Scientist: What is the target, and where is its site?

Colleague: It is a Lactococcus lactis transcriptional regulator with an XRE-family helix-turn-helix domain. The site spans several helices and nearby loops. All structures and binding outcomes here come from computation, not experiment.

Scientist: The target sequence is MSNDKFYYRLKMLCDNAGKSINEVEKELNYPRNALHNYKEGRTPSGLRLVELSEFFSVSPEYLLGLTDTKIKVKSNNSTELQRIINRIRIDVRELEKYLK

The starting nanobody, numbered sequentially like the target, is QVQLVESGGGLVQAGGSLRLSCAASGIIDDIMKMGWYRQAPGKERELVAGIGLGFGTTYYADSVKGRFTISRDNAKNTVYLQMNSLKPEDTAVYYCAAYYYYSSLPAYWGQGTQVTVSS

This is the structural model for those sequences.
Amino acid sequence: MSNDKFYYRLKMLCDNAGKSINEVEKELNYPRNALHNYKEGRTPSGLRLVELSEFFSVSPEYLLGLTDTKIKVKSNNSTELQRIINRIRIDVRELEKYLK
Amino acid sequence: QVQLVESGGGLVQAGGSLRLSCAASGIIDDIMKMGWYRQAPGKERELVAGIGLGFGTTYYADSVKGRFTISRDNAKNTVYLQMNSLKPEDTAVYYCAAYYYYSSLPAYWGQGTQVTVSS
């Protein structure tokens, strides 16, 4: 299933945020090792998944390893896709400011 | 475009309370979460608290746990920071921030509101 990728993605998201797993546990007021224990390949509960999705601003599908992109297309409506594309462009412009 | 307007800052004695508000306006459909950051003179901007706009997941910096509470009013697109048991080290400019879909960085910042805690 996708549990092998969950911990890997969680770890990557923490690293990209400049935070340890322990720091994220503290910020979310989780018990010590609550996130570290997913290293063994367990699938998170739906509640935990939603909370992490909101904390990191990524889709639950990305966290579970069901997609390699952070972008979720909620609809086959081209307007929704255009909004997502525009948000990606804004993020890229903002990140580029920090590479200089 | 999203505009964030903070209010509620001011001068307060140690041990006192303040409530900050951040009203969001504009095209807000794609905002996934909002949060509060603060910056004291000579220091870097740091996270204080955040809240997801869907389920309502909250998170806090260690330094404010148990004293500060973040909440939201969906009807008004407003996020609040209730600050209790204030200490002089809480003195800073407090900034509201908002995140887009699937973004790891805030896309919008408010102008900031000064909070000063006197001893």
């Amino acid at each position: 299933m996708s549990n092998d990728k969950f911990y890997y993605r969680l770890k990557m998201l923490c690293d990209n945020a400049g935070k340890s797993i322990n720091e994220v546990e503290k910020e979310l007021n989780y018990p010590r090792n609550a996130l570290h224990n997913y290293k063994e390949g367990r699938t998170p509960s739906g509640l935990r998944l939603v909370e992490l999705s909101e904390f990191f601003s990524v889709s639950p599908e990305y966290l579970l390893g069901l997609t390699d992109t952070k972008i979720k297309v909620k609809s086959n409506n081209s307007t929704e896709l255009q909004r997502i594309i525009n948000r990606i462009r804004i993020d890229v412009r903002e990140l580029e400011k920090y590479l200089k | 475009q999203v505009q964030l307007v903070e209010s509620g800052g001011g001068l307060v004695q140690a041990g006192g309370s303040l409530r900050l508000s951040c009203a969001a306006s504009g095209i807000i459909d794609d905002i996934m979460k909002m949060g509060w950051y603060r910056q004291a003179p000579g220091k870097e901007r740091e996270l204080v608290a955040g809240i997801g706009l869907g389920f309502g997941t909250t998170y806090y910096a260690d330094s404010v746990k148990g004293r500060f509470t973040i909440s939201r009013d969906n009807a008004k697109n407003t996020v609040y920071l209730q600050m209790n048991s204030l200490k002089p080290e809480d003195t800073a400019v407090y900034y509201c921030a908002a995140y887009y879909y699937y973004s790891s960085l805030p896309a919008y910042w408010g102008q900031g509101t000064q909070v000063t805690v006197s001893s």

What does D30Q/F55E do to the nanobody?

Colleague: It is predicted to weaken binding greatly, leaving no reliable pose. In the starting design, D30 in CDR1 forms a salt bridge with target R87, and F55 in CDR2 rests against target L47, V50 and E51. Glutamine cannot form that bridge, and glutamate brings charge to a partly greasy, partly acidic patch. Either could be responsible.

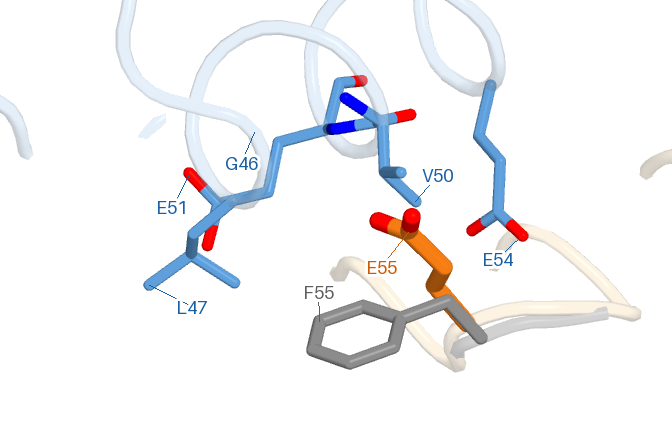
F55E laid onto the earlier pose near target L47, V50 and E51, with the old side chain gray, the new one orange and target residues blue. In every panel, a dashed line is a polar contact in that particular model; the text follows the consensus of the predictions, so the two can differ.

Scientist: What about G52N/Y101S?

Colleague: This mutant ranks far lower and has no dependable pose. G52 in CDR2 only grazes target E54, and Y101 in CDR3 only grazes target S57, so those contacts explain little.

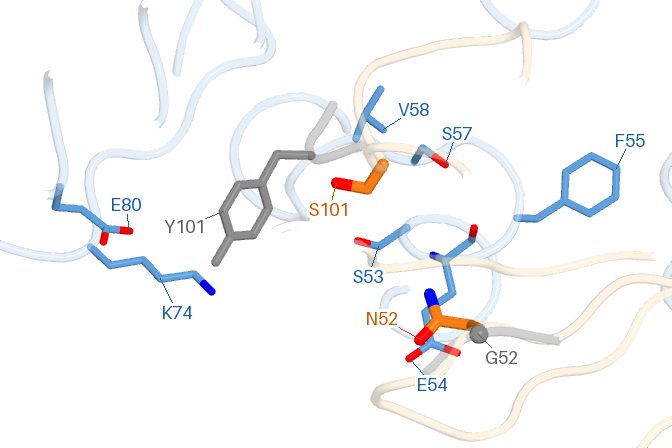
G52N/Y101S laid onto the earlier pose near target E54 and S57.

Scientist: And Y100S/Y102D, both in CDR3?

Colleague: The pair is predicted to be harmless, but brings no gain and is not kept. Position 100 loses target R87. Position 102 gives up target V58, S59, I71 and K72, retaining K70 and a backbone hydrogen bond with S57, while binder Y101 picks up I71. Neither replaced ring seems essential.

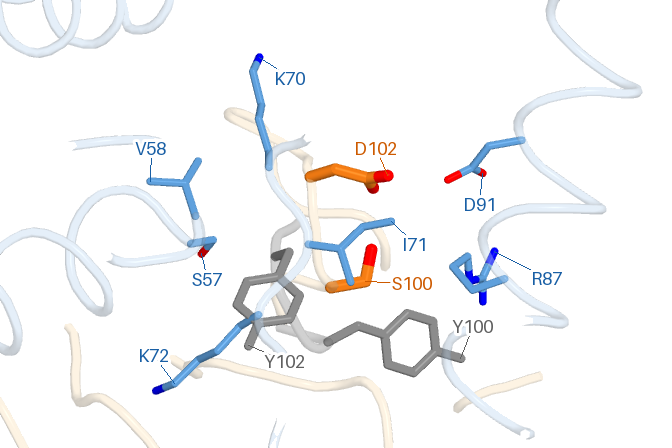
Y100S/Y102D with target S57, K70, I71 and R87.

Scientist: How does T57S/Y101G fare?

Colleague: It is a much poorer predicted binder, with no settled pose. T57 in CDR2 lies against target E51 and E54 and hydrogen-bonds to E54 through both backbone and side chain. Serine keeps the hydroxyl but lacks the methyl, and glycine may loosen CDR3. The two effects cannot be separated.

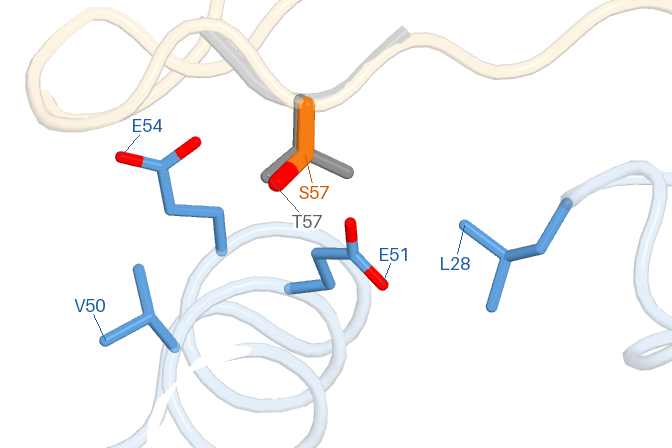
T57S laid onto the earlier pose near target E51 and E54.

Scientist: What happens with Y102G/S104N?

Colleague: It ranks higher and becomes the working design. G102 keeps only the backbone bond with target S57, and N104 brushes target N16, where serine had no steady partner. The pose shifts: binder Y100 leaves R87, while Y101 meets V58 and hydrogen-bonds to the backbone and side chain of S59. Removing one ring may make room for its neighbor, though neither substitution is isolated.

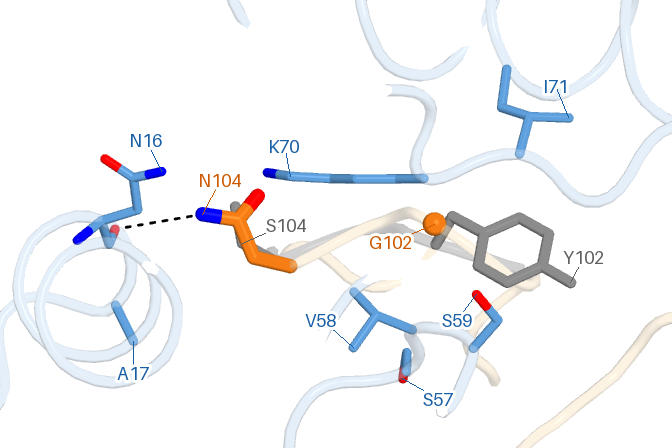
Y102G/S104N with target N16, S57, V58 and S59.

Scientist: And Y59F, in CDR2?

Colleague: Predicted binding is essentially unchanged, so tyrosine stays. Both rings sit against target E27, L28 and F55, suggesting that the hydroxyl adds little.

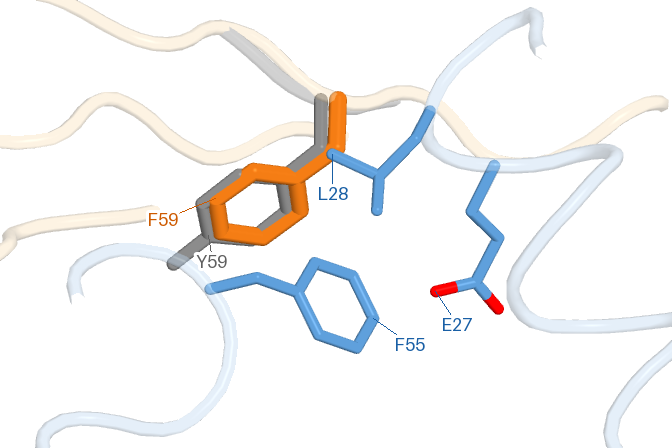
Y59F with target E27, L28 and F55.

Scientist: What does Y101L/G102K do?

Colleague: The mutant is predicted to bind far more weakly, and its placement is uncertain. Leucine cannot reproduce tyrosine's side-chain hydrogen bonding at target S59, and lysine adds bulk and charge where the backbone meets target S57. Either might contribute.

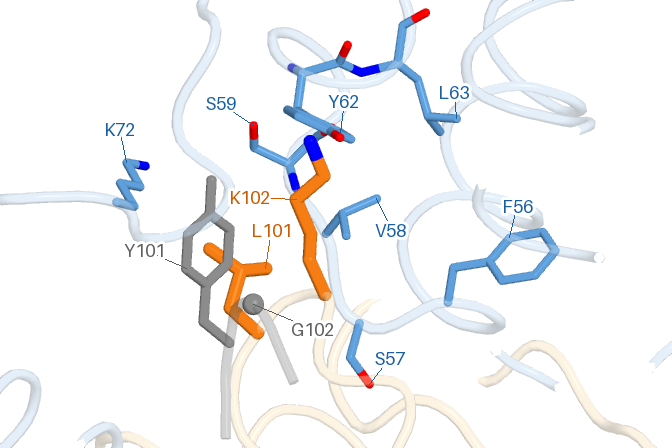
Y101L/G102K laid onto the earlier pose near target S57, V58 and S59.

Scientist: What about Y101D alone?

Colleague: It is predicted to be very harmful, with no trustworthy pose. Tyrosine lies along target V58 and bonds to S59. Aspartate may fall short of those partners, or its charge may be costly to bury.

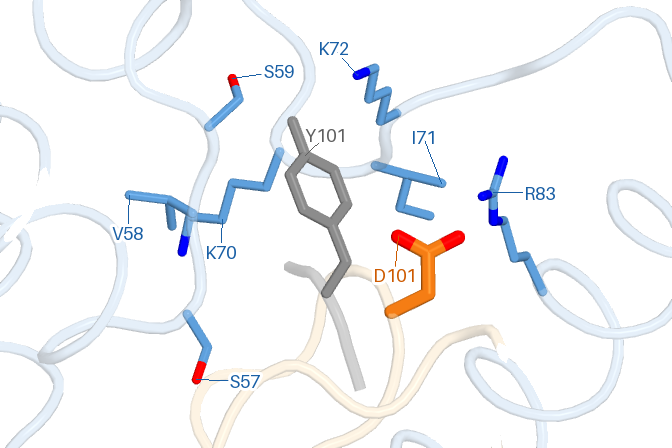
Y101D laid onto the earlier pose near target V58, S59 and K72.

Scientist: And Y99N, also in CDR3?

Colleague: That is a better predicted binder, and it is carried forward. Both residues make only glancing contact with target S57. The pose shifts and binder Y101 loses a hydrogen bond to target S59, so the contacts do not explain the gain.

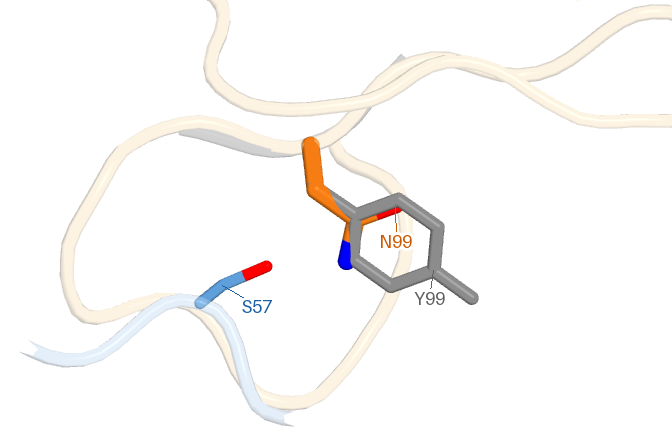
Y99N beside target S57.

Scientist: How does Y101F/G102S compare?

Colleague: It ranks far below the working design. F101 retains tyrosine's contact with target I71 and adds I85, and S102 keeps the backbone bond with S57. But the pose moves, and M32 in the binder's CDR1 loses target S53 and E54. A local gain in packing may come at a cost elsewhere.

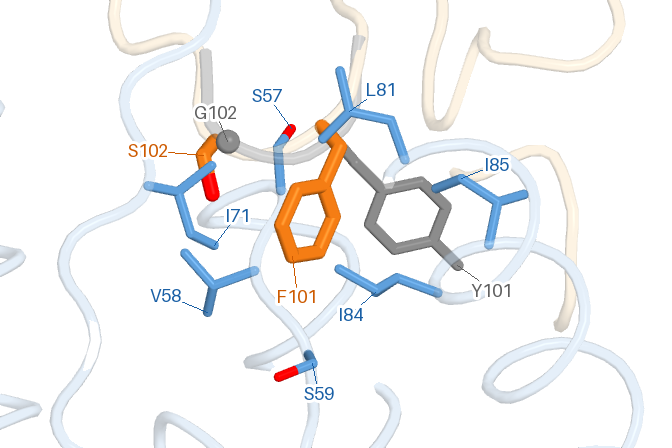
Y101F/G102S, with the old binder laid onto the new pose, near target S57, I71 and I85.

Scientist: What about G102L?

Colleague: It is predicted to weaken binding. The backbone bond with target S57 survives, but the pose shifts and leucine gains no partner. Glycine may suit this version of the loop better, although bulk alone is an incomplete explanation, since the starting design accommodates tyrosine.

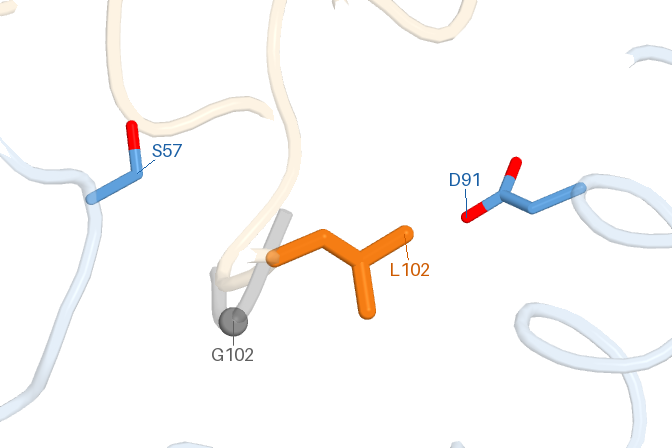
G102L, with the old binder laid onto the new pose, near target S57 and D91.

Scientist: And G52R/G56S, in CDR2?

Colleague: This is a far poorer predicted binder, lacking a credible pose. G52 skims target E54, and the backbone of G56 hydrogen-bonds to it. Arginine might seem a match for glutamate, but added side chains could crowd this close approach.

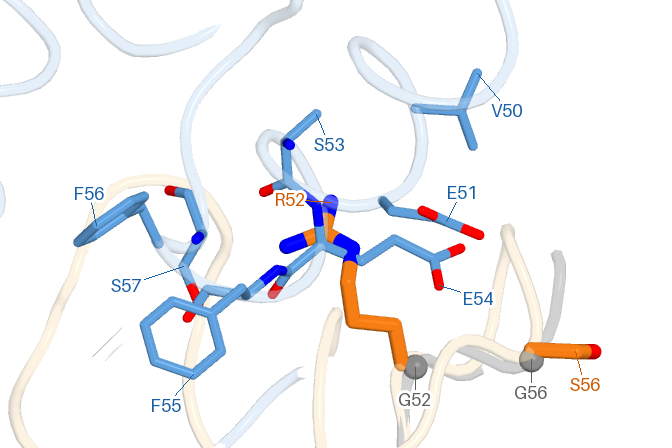
G52R/G56S laid onto the earlier pose near target E51, S53 and E54.

Scientist: What does F55Q do?

Colleague: Predicted binding weakens sharply, and no reliable pose emerges. The binder's phenylalanine covers target L47 and V50 while its backbone bonds to E54. Neutral glutamine fares badly, as does the mutant carrying glutamate here, suggesting that this patch needs a hydrophobic partner.

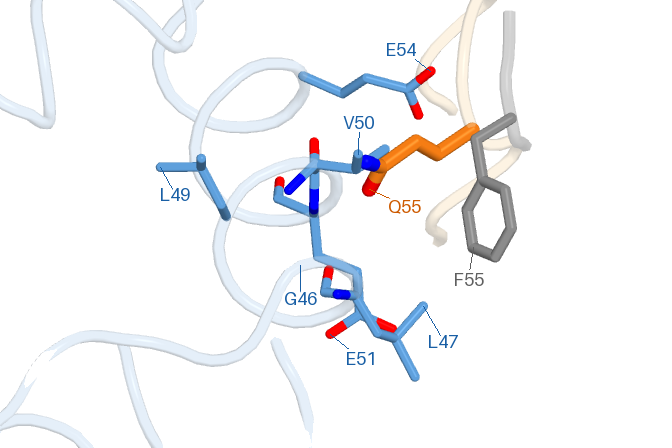
F55Q laid onto the earlier pose near target L47, V50 and E54.

Scientist: How about Y59W?

Colleague: It is predicted to bind more tightly and joins the working design. Tryptophan keeps target E27, L28 and F55 and also reaches E54. With phenylalanine and tyrosine about equal here, the broader ring is the likely advantage.

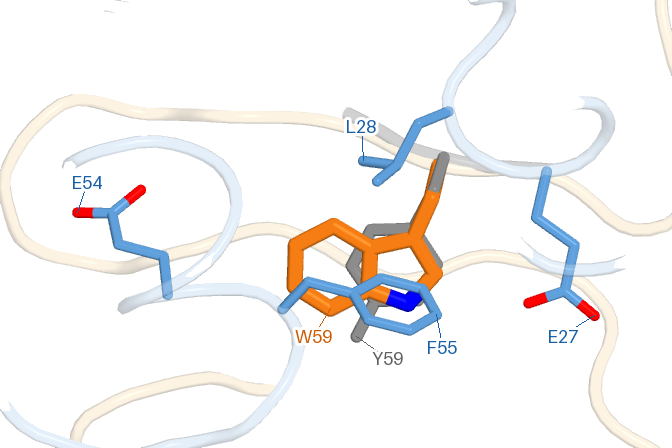
Y59W with target E27, L28, E54 and F55.

Scientist: And G54D/Y101N?

Colleague: The pair is predicted to be helpful, and both substitutions are kept. D54 in CDR2 preserves glycine's backbone bond to target E54. N101 gives up target V58 and S59, stays against I71 and K72, and hydrogen-bonds to the backbone of K72. Binder Y100 gains target I90, while S103 and N104 gain hydrogen bonds to the backbones of S57 and L13, respectively. Asparagine can donate a hydrogen bond where aspartate cannot, which may matter, but the credit belongs to the pair.

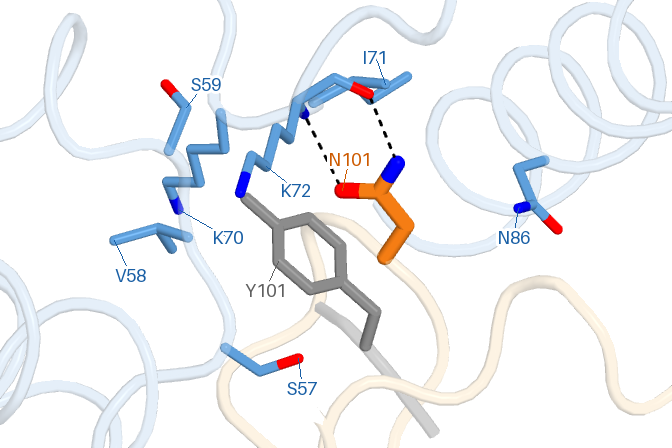
Y101N with target V58, S59, I71 and K72.

Scientist: What does G56S do by itself?

Colleague: It ranks far lower, with no convincing pose. The backbone of G56 bonds to target E54, and even serine's small side chain may obstruct that approach or disfavor the loop's shape. This could also account for the G52R/G56S result.

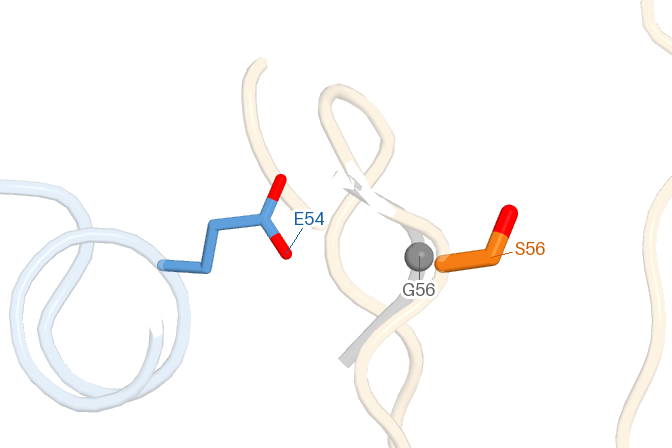
G56S laid onto the earlier pose near target E54.

Scientist: Which design is best overall?

Colleague: The one carrying G54D/Y59W/Y99N/Y101N/Y102G/S104N. It is a far better predicted binder than the start, and its modelled interface is confident. Its sequence is QVQLVESGGGLVQAGGSLRLSCAASGIIDDIMKMGWYRQAPGKERELVAGIGLDFGTTWYADSVKGRFTISRDNAKNTVYLQMNSLKPEDTAVYYCAANYNGSNLPAYWGQGTQVTVSS

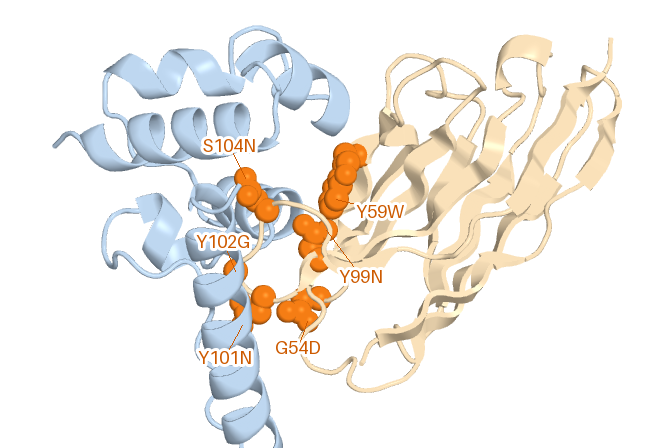
The final complex, with the target pale blue, the binder pale orange and side chains that differ from the start as orange spheres.

Scientist: So what does this target want from a binder?

Colleague: The predictions favor a CDR2 fitted closely around target E54, with hydrogen bonds from binder positions 54 to 57. They favor phenylalanine at 55 over target L47 and V50, glycine at 56, and a broad aromatic at 59 against target E27, L28 and F55. G52 and T57 are sensible to retain, though neither is changed alone. Binder K33, Y60 and K65 add hydrogen bonds to the target's backbone.

In CDR3, the predictions favor asparagine over tyrosine at 99 and glycine over leucine at 102, with the backbone at 102 and 103 paired to target S57. Position 101 does best with tyrosine or, alongside D54, asparagine, both able to donate a side-chain hydrogen bond. N104 reaches target L13, though its own contribution is not isolated. What the predictions disfavor most clearly is a polar residue at 55, even a small side chain at 56, and aspartate at 101.